User: A tryptophan in a surface loop marks this site on a peptidyl-prolyl cis-trans isomerase from Oryza brachyantha. How does my minibinder sit there?

Target: MSVTLHTNLGDIKCEVFCDQAPRTAENFLALCASGYYDGTIFHRNIKGFMIQGGDPTGTGKGGASIWGKKFADEFRESLKHNARGIMSMANSGPNTNGSQFFITYAKQPHLNGHYTVFAKVIHGFEVLDLMEKAQTGAADRPLAEIRLNRVTIHANPLAN

Starting binder: MSEEELEKLVKEIRDARKELIKIAPDDLFGGLRIFYIPLSEKEEKEFVKKMSKKDPRFVELFKKYKKLMERFLEYVRKQ

Predicted structure:
């Protein structure tokens, strides 16, 4: 399955690893389907590192899984922070996944085994370029809001 | 499931969530928690009982939301 993240800077299309990170994929896709991410911001942006969002409170301390509980990490040897556009769950320690996620701007091998990789960007790297150069203030918060307006969920891209 | 069937299902999920939010605003339950798929029959019964005291329409709307979300998750698990 894939999703299109419709941001105020443009569209980002992501492939979701439903087979390798099944619980994390279920959570992310269910939150997308329910409209939970609609109108959320990317509240933390660090050039050369990542952009983080998926918190409906916009504070960096909020968000919940579709089950209302923190859920377990899903680390895979084949899924690493090895490129620009890797999507991974934010957390506050082992097995604390909720709704917050980040997108890498570059390879981040020190995150492997600590954050669950569940998707990758397949289109819209020019939008990542715009995000990365956006100016930030205190706590790495974008000065102009970078907003996830809505999410489109796609079936198999090769299915009619 | 076709792209059109998936789009329709997602719209139905979002419409059902909108109706549930009217009964129980997100600020009372911390976002999506009031509309999640419960992990156990006991937890579901307790949640539904609590919310039904606020508004009797909740039970029907919650059952609809749960059924729609379960259809969506069954599709996700096959991917």
């Amino acid at each position: 399955m894939s999703v299109t993240l419709h941001t105020n800077l443009g569209d980002i299309k992501c492939e979701v690893f439903c087979d390798q990170a099944p619980r994390t994929a279920e959570n992310f896709l269910a939150l997308c389907a329910s409209g939970y991410y609609d109108g959320t911001i990317f509240h933390r942006n660090i050039k050369g590192f990542m952009i983080q969002g998926g918190d409906p409170t916009g504070t960096g301390k909020g968000g919940a899984s579709i089950w209302g509980k923190k859920f377990a990490d899903e680390f895979r040897e084949s899924l690493k922070h090895n490129a620009r556009g890797i999507m991974s769950m934010a957390n506050s320690g082992p097995n604390t996944n909720g709704s917050q996620f980040f997108i890498t701007y570059a390879k981040q091998p020190h995150l492997n085994g600590h954050y669950t990789v569940f998707a990758k960007v397949i289109h819209g790297f020019e939008v990542l370029d715009l995000m990365e150069k956006a100016q930030t203030g205190a706590a790495d918060r974008p000065l102009a809001e970078i907003r996830l307006n809505r999410v489109t969920i796609h079936a198999n891209p090769l299915a009619n | 499931m076709s792209e059109e069937e998936l789009e329709k299902l997602v719209k139905e999920i979002r419409d059902a969530r909108k109706e549930l939010i009217k009964i129980a605003p997100d600020d009372l339950f911390g976002g999506l928690r009031i509309f999640y798929i419960p992990l156990s029959e006991k937890e579901e019964k307790e949640f539904v009982k609590k919310m039904s005291k606020k508004d009797p329409r909740f039970v029907e709307l919650f059952k609809k939301y749960k059924k729609l979300m379960e259809r969506f998750l069954e599709y996700v698990r096959k991917q």

Reply: The structures and binding changes I describe are computed predictions, not observations. The binder's loop lies along the target loop bearing that tryptophan, W67. Its first and third helices cover the target's helix around A30 and A33 and reach the stretch from I153 to A155.

User: Should a binder mutant with I13V, R14H and L39Q bind worse than the start?

Reply: No, it is predicted to bind better, and becomes the working design. V13 still meets target A33. H14 hydrogen-bonds to target D38, replacing the arginine's salt bridge and backbone bonds, while Q39 stays against target W67. Binder I37 gains a backbone hydrogen bond with target I66, which may secure the loop, but no single edit can take the credit.

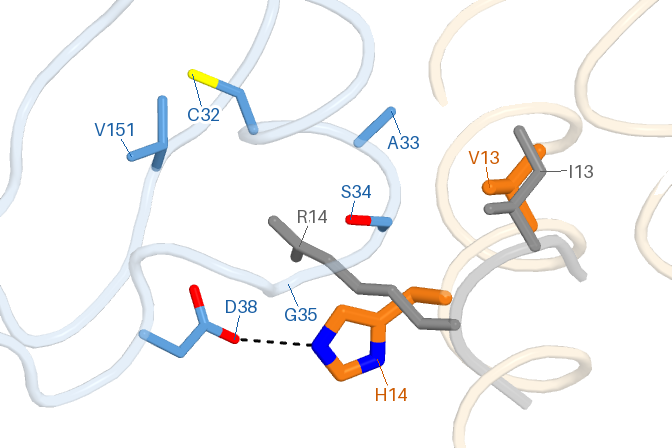
R14H and I13V near target A33, S34 and D38, with old side chains gray, new ones orange and target residues blue. These views use one predicted model apiece and draw its polar contacts as dashes; some don't hold up in repeat predictions, and the text doesn't count them.

User: Tag the F35L, Y36N, P38E mutant: better, worse or tie.

Reply: A predicted tie, so the working design stays. L35 reaches target W67, but N36 only grazes it and loses the tyrosine's contact with target G68. E38 finds no lasting partner, and the backbone bond to target I66 goes. The new leucine contact may offset the losses.

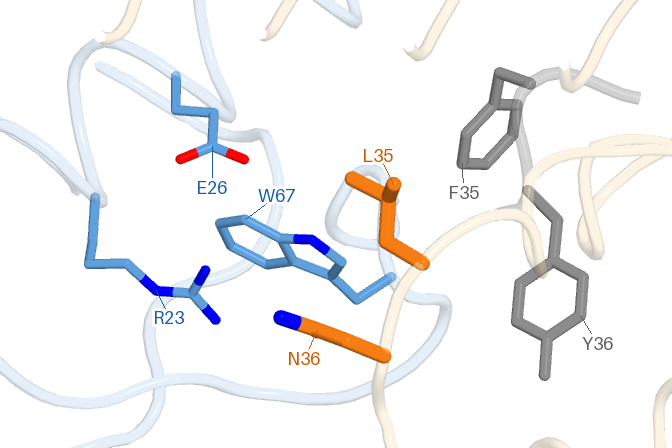
Y36N and F35L near target R23, E26 and W67, with the old binder laid onto the new pose.

User: Characterise the outcome of L6K, F35V and Y75H.

Reply: Greatly impaired binding is predicted. Binder L6 covers target I153, H154 and A155, whereas lysine keeps only A155. H75 loses A155 and hardly reaches target M1, and V35 just brushes target I66. More polar side chains at 6 and 75 probably suit this largely nonpolar patch poorly.

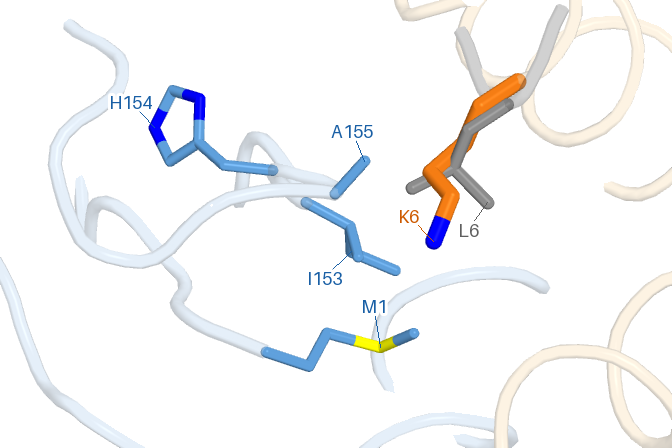
L6K beside target M1, I153, H154 and A155.

User: Would L32I, F35T, I37T and L73P bind worse than the working design?

Reply: Yes, far worse by prediction, and the model cannot place it reliably. Binder L73 normally rests against target E26, and proline, lacking a backbone NH, could disrupt that helix. I37T also alters the residue lying against target I66. Without a dependable structure, both explanations are guesses.

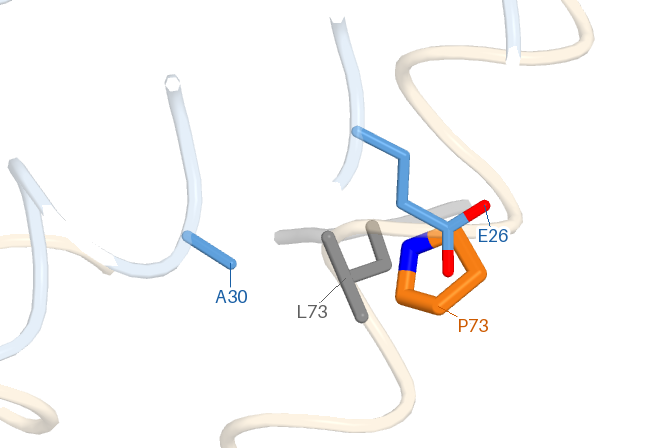
L73P beside target E26 and A30.

User: Better, worse or tie for L32I, P38E, F47L and Y75F?

Reply: Better, as predicted, and all four edits pass into the working design. I32 reaches target P56, while E38 forms a salt bridge with target R23 and lies against W67. F75 keeps the tyrosine's contacts with target M1 and A155, and L47 stays off the interface. The charge pair is a plausible contributor, though P38E makes no such bridge in the tied mutant, so its surroundings seem to matter.

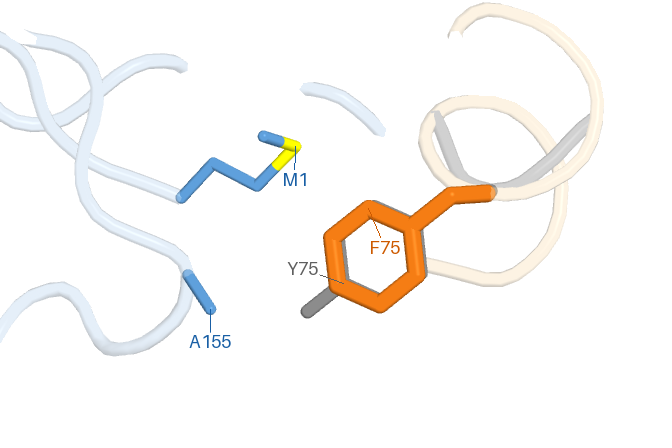
Y75F beside target M1 and A155.

User: How would you characterise E3L, V10Y and H14F?

Reply: Binding is predicted to suffer badly, with no trustworthy placement. Binder E3 hydrogen-bonds to the backbone of target A155 and N156, and H14 to target D38; leucine and phenylalanine side chains can do neither. Tyrosine may also crowd the space V10 fills between target A33 and I153.

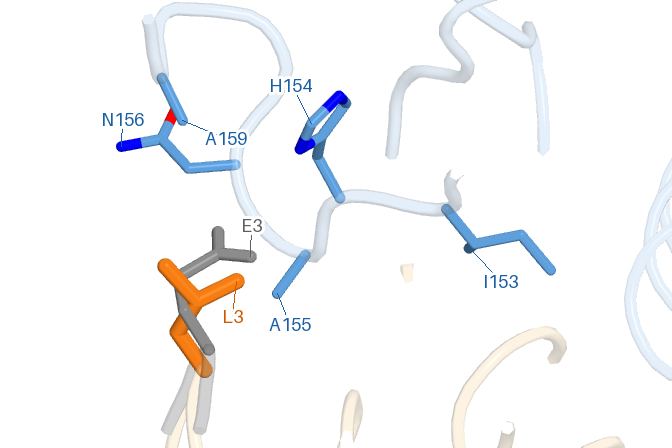
E3L near target H154, A155 and N156, with the mutant laid onto the earlier design's pose.

User: Should I expect weaker binding from E3D, R17Y, Y36F and E38D?

Reply: Yes, it is predicted to be weaker. Both acids become shorter: D3 loses the backbone bonds to target A155 and N156, and D38 gives up the bridge to target R23, though it hydrogen-bonds to W67. Y17 loses the backbone bond to target S34, and F36 no longer reaches target A64 or I66. Reach may matter as much as charge.

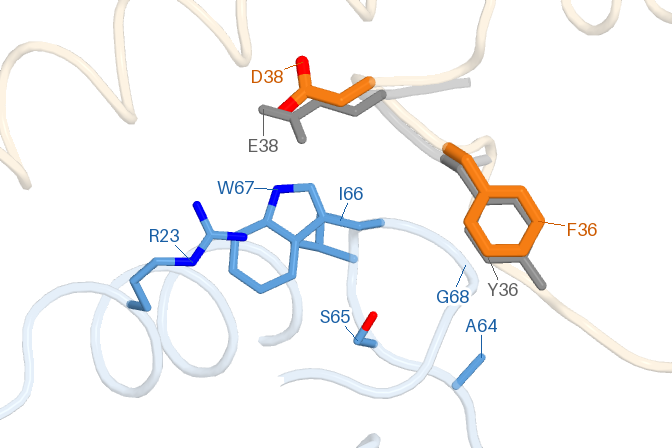
Y36F and E38D near target R23, I66, W67 and G68.

User: Which tag fits I32K, E38K, V76S and R77L?

Reply: Worse, by a wide predicted margin. K32 adds a hydrogen bond to the backbone of target D38, but K38 and L77 forfeit the salt bridges to target R23 and E26. The small, polar S76 keeps target M1 and loses E26 and L29. The new bond apparently cannot make up for these losses.

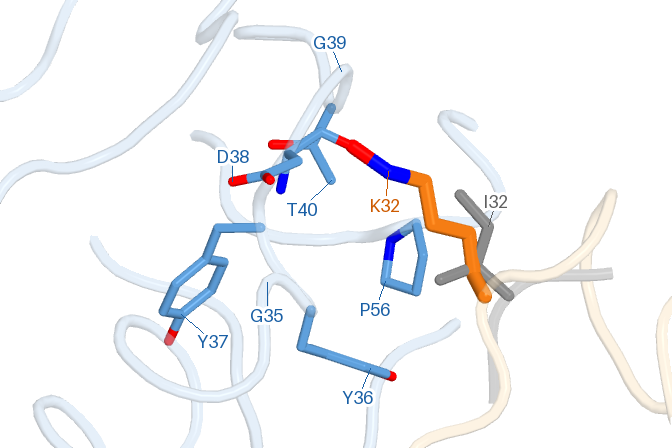
I32K beside target Y36, D38 and P56.

User: What is the outcome for V13L, I37V and K63R?

Reply: Impaired binding, the model says. L13 makes only faint contact with target A33. V37 loses the backbone bond and side-chain contact with target I66 and scarcely meets W67. Position 63 stays away from the target. Isoleucine's extra carbon at 37 may help hold the two loops together.

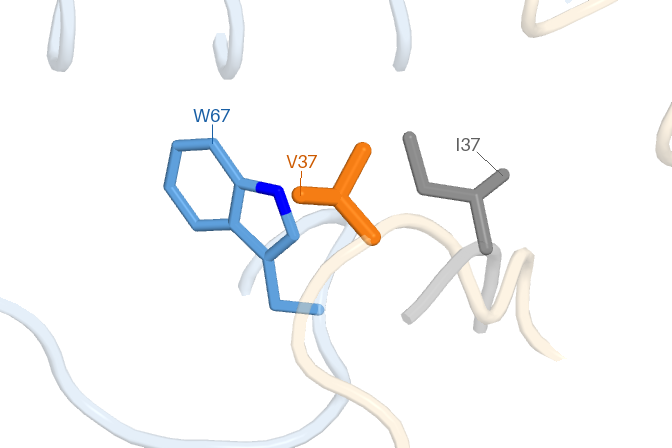
I37V beside target W67, with the old binder laid onto the new pose.

User: Does the L6I, R33K, E38H mutant fall behind the working design?

Reply: Yes, its predicted binding is worse. I6 keeps target A155 but loses I153 and H154, which suggests that shape matters here as well as hydrophobicity. H38 cannot supply the negative charge that pairs with target R23. Neither residue at 33 has a lasting contact.

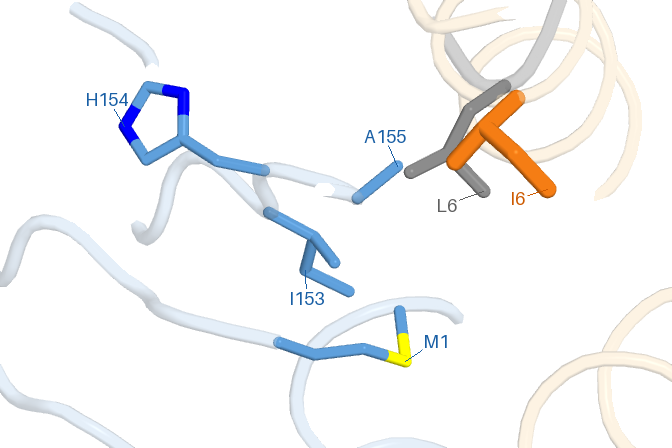
L6I beside target I153, H154 and A155.

User: Tag E3H, V10T and I37N.

Reply: Worse, according to the prediction. H3 touches target H154 but makes no backbone bonds. T10 keeps target I153 and loses A33, while N37 leaves target I66 and W67. Polar replacements at 10 and 37 seem poorly matched to these nonpolar partners.

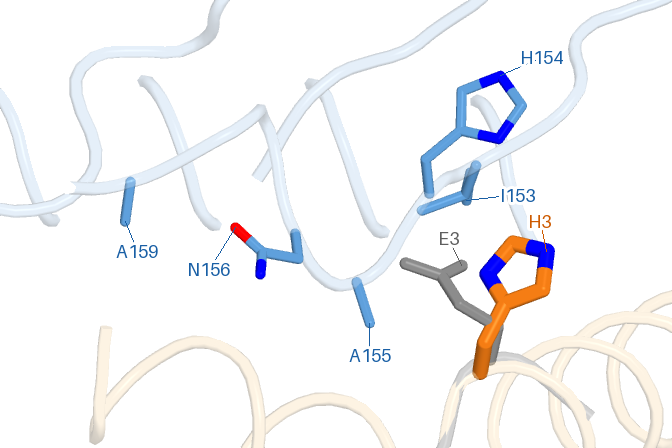
E3H near target H154, A155 and N156.

User: Characterise E3R, R17Y, I32L and E38K.

Reply: Predicted binding is impaired. R3 has no stable contact, and K38 loses the bridge to target R23. Y17 again gives up the backbone bond to target S34, while L32 shifts from target P56 to A64. Reversing both acidic charges is a likely cause, though the other edits could contribute.

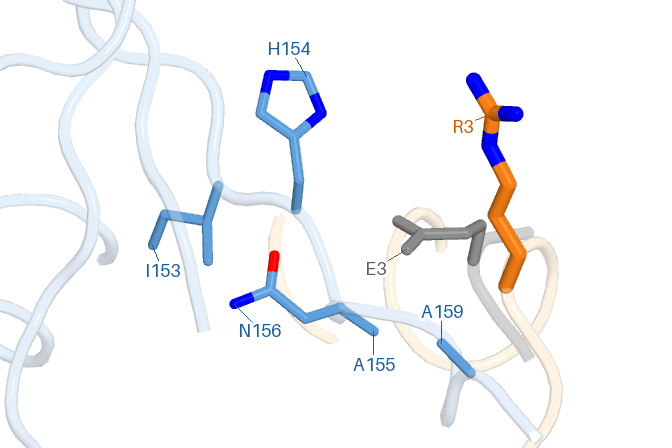
E3R near target H154, A155 and N156.

User: Should E3D, V13I and E38R bind worse?

Reply: Yes, much worse in the model. D3 keeps the backbone bonds to target A155 and N156 this time, but loses glutamate's other contacts there. I13 still meets target A33. R38 brings a positive charge close to target R23, so repulsion is a reasonable suspect. Binder H14 also loses its bond to target D38.

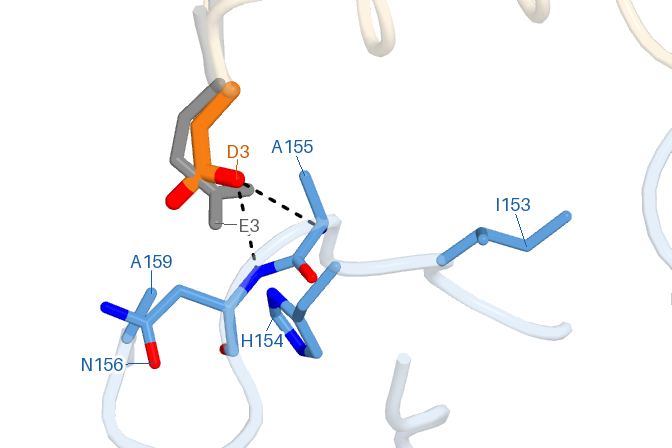
E3D near target H154, A155 and N156.

User: Is the L6M, V13I, Y36F, F75Y mutant better, worse or tied?

Reply: It is predicted to be worse. M6 loses target H154, and binder R17 and I34 both lose target Y36. Yet I13 and F36 keep their predecessors' contacts, and Y75 adds a hydrogen bond to the backbone of target A155. The contacts explain this result only partly.

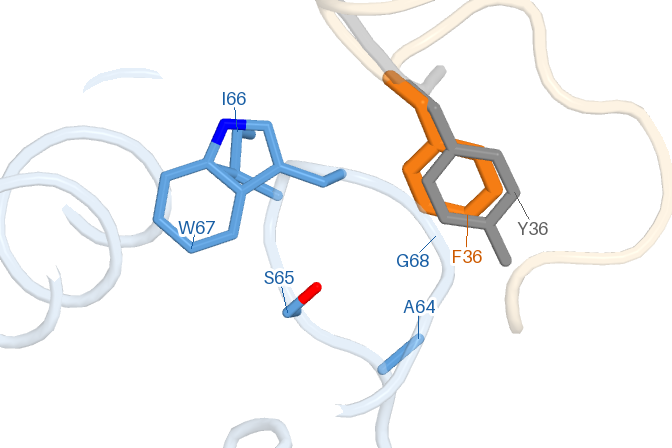
Y36F beside target A64, I66, W67 and G68.

User: Describe the outcome of I34L, I37K, M69K and F72I.

Reply: Severely impaired binding is expected, and no convincing placement emerges. In the working design, binder M69 and F72 cover target L29, A30, A33, S34 and I153, while I34 and I37 flank target I66. Adding charges and removing a ring could spoil both nonpolar patches.

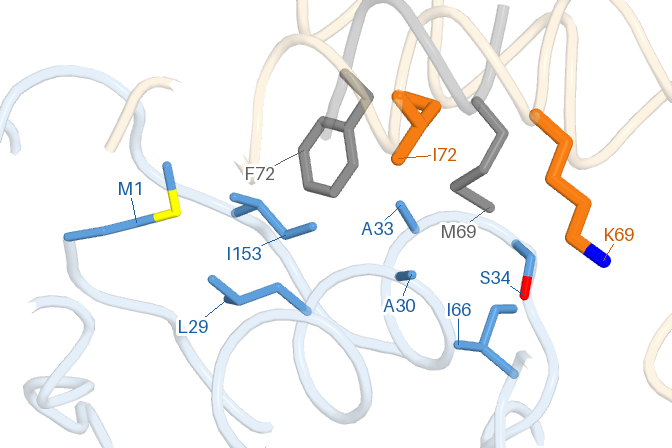
F72I and M69K near target L29, A30, A33 and I153.

User: Would V10W, Y36M, L73R and V76W weaken binding?

Reply: Yes, greatly, by prediction, and the binder's position is uncertain. Binder V10 sits against target A33 and I153, and V76 against target M1, E26 and L29, where tryptophans may not fit. The mutant also removes the ring lying along target W67 and puts a charge at 73, so blame cannot be assigned.

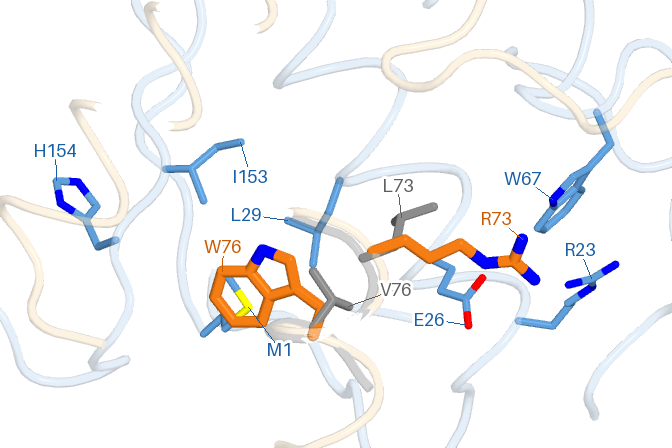
V76W and L73R near target M1, E26 and L29, with the mutant laid onto the earlier design's pose.

User: Give E3M, R33L, Y36W and E38Q a tag.

Reply: Worse, with a large predicted drop. M3 loses the backbone bonds and merely brushes target A159. W36 holds none of the tyrosine's contacts, and neutral Q38 leaves target R23 and W67 for K69. L33 gains target I66, apparently too little to compensate.

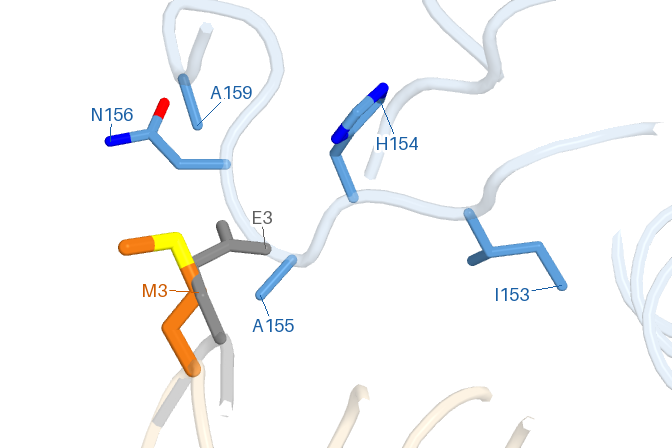
E3M near target A155, N156 and A159.

User: How do E3L, R17L, R33F and M69Q fare?

Reply: The model predicts strongly impaired binding and settles on no reliable arrangement. Leucines cannot make the hydrogen bonds that binder E3 and R17 form with the backbone of target A155, N156 and S34. Q69 also puts a polar group where methionine meets target A30. Any of these might contribute.

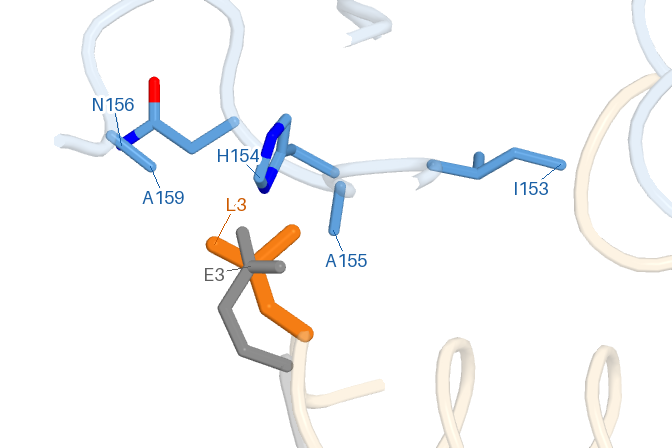
E3L near target A155 and N156, with the mutant laid onto the earlier design's pose.

User: Should I34L, I37V, E38I and Q79Y bind worse than the working design?

Reply: Yes, the predicted loss is large. L34, V37 and I38 all lose lasting contact with the target, including I66, W67 and R23. Y79 keeps target M1 and C18 and adds a backbone bond to A155, but that seems a poor trade for the loop's grip.

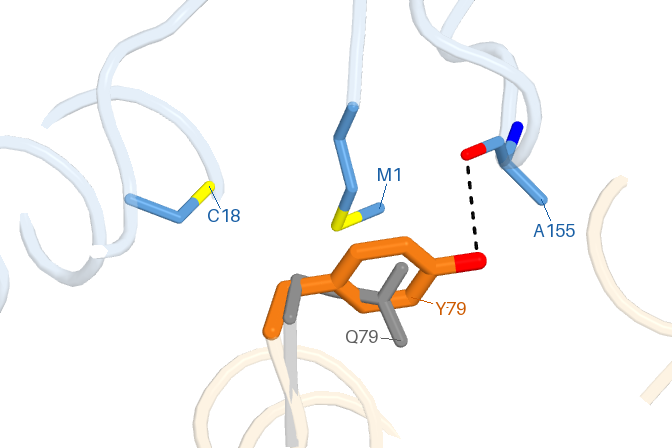
Q79Y beside target M1, C18 and A155.

User: Which design comes out best overall?

Reply: The working design, carrying I13V, R14H, L32I, P38E, L39Q, F47L and Y75F. It is predicted to bind far better than the start, with a confidently modelled interface.

Final binder: MSEEELEKLVKEVHDARKELIKIAPDDLFGGIRIFYIEQSEKEEKELVKKMSKKDPRFVELFKKYKKLMERFLEFVRKQ

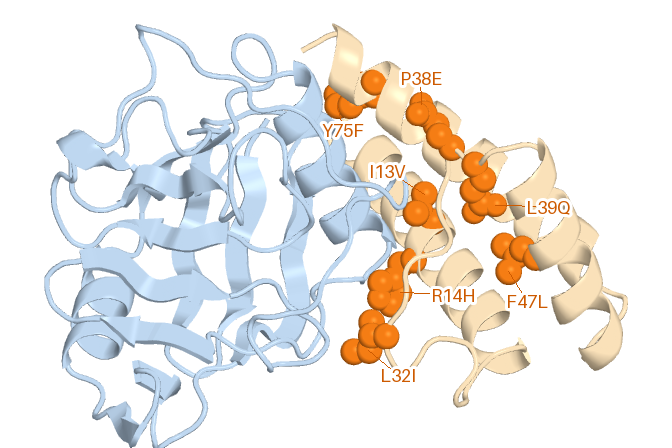
The final complex, with the target pale blue, the binder pale orange and side chains that differ from the start as orange spheres.

User: What does this target want from a binder?

Reply: The predictions favor a close-fitting nonpolar surface edged by polar contacts, though edits come in groups and each position's role is inferred.

On the binder's first helix, they favor glutamate at 3 for the backbone of target A155 and N156, leucine at 6 for target I153 to A155, and compact valines at 10 and 13 for target A33. Histidine at 14 and arginine at 17 supply hydrogen bonds to target D38 and S34.

In the binder's loop, they favor I32 against target P56, and I34, Y36 and I37 along the target's I66 and W67 loop, with glutamate at 38 facing target R23. On the third helix, binder M69, F72, L73, F75 and V76 provide nonpolar cover, while R77 pairs with target E26.

They argue against positive charge at binder positions 3 and 38, shortening either glutamate, polar or oversized residues in the nonpolar patches, proline in the third helix, and trading established contacts for a new hydrogen bond.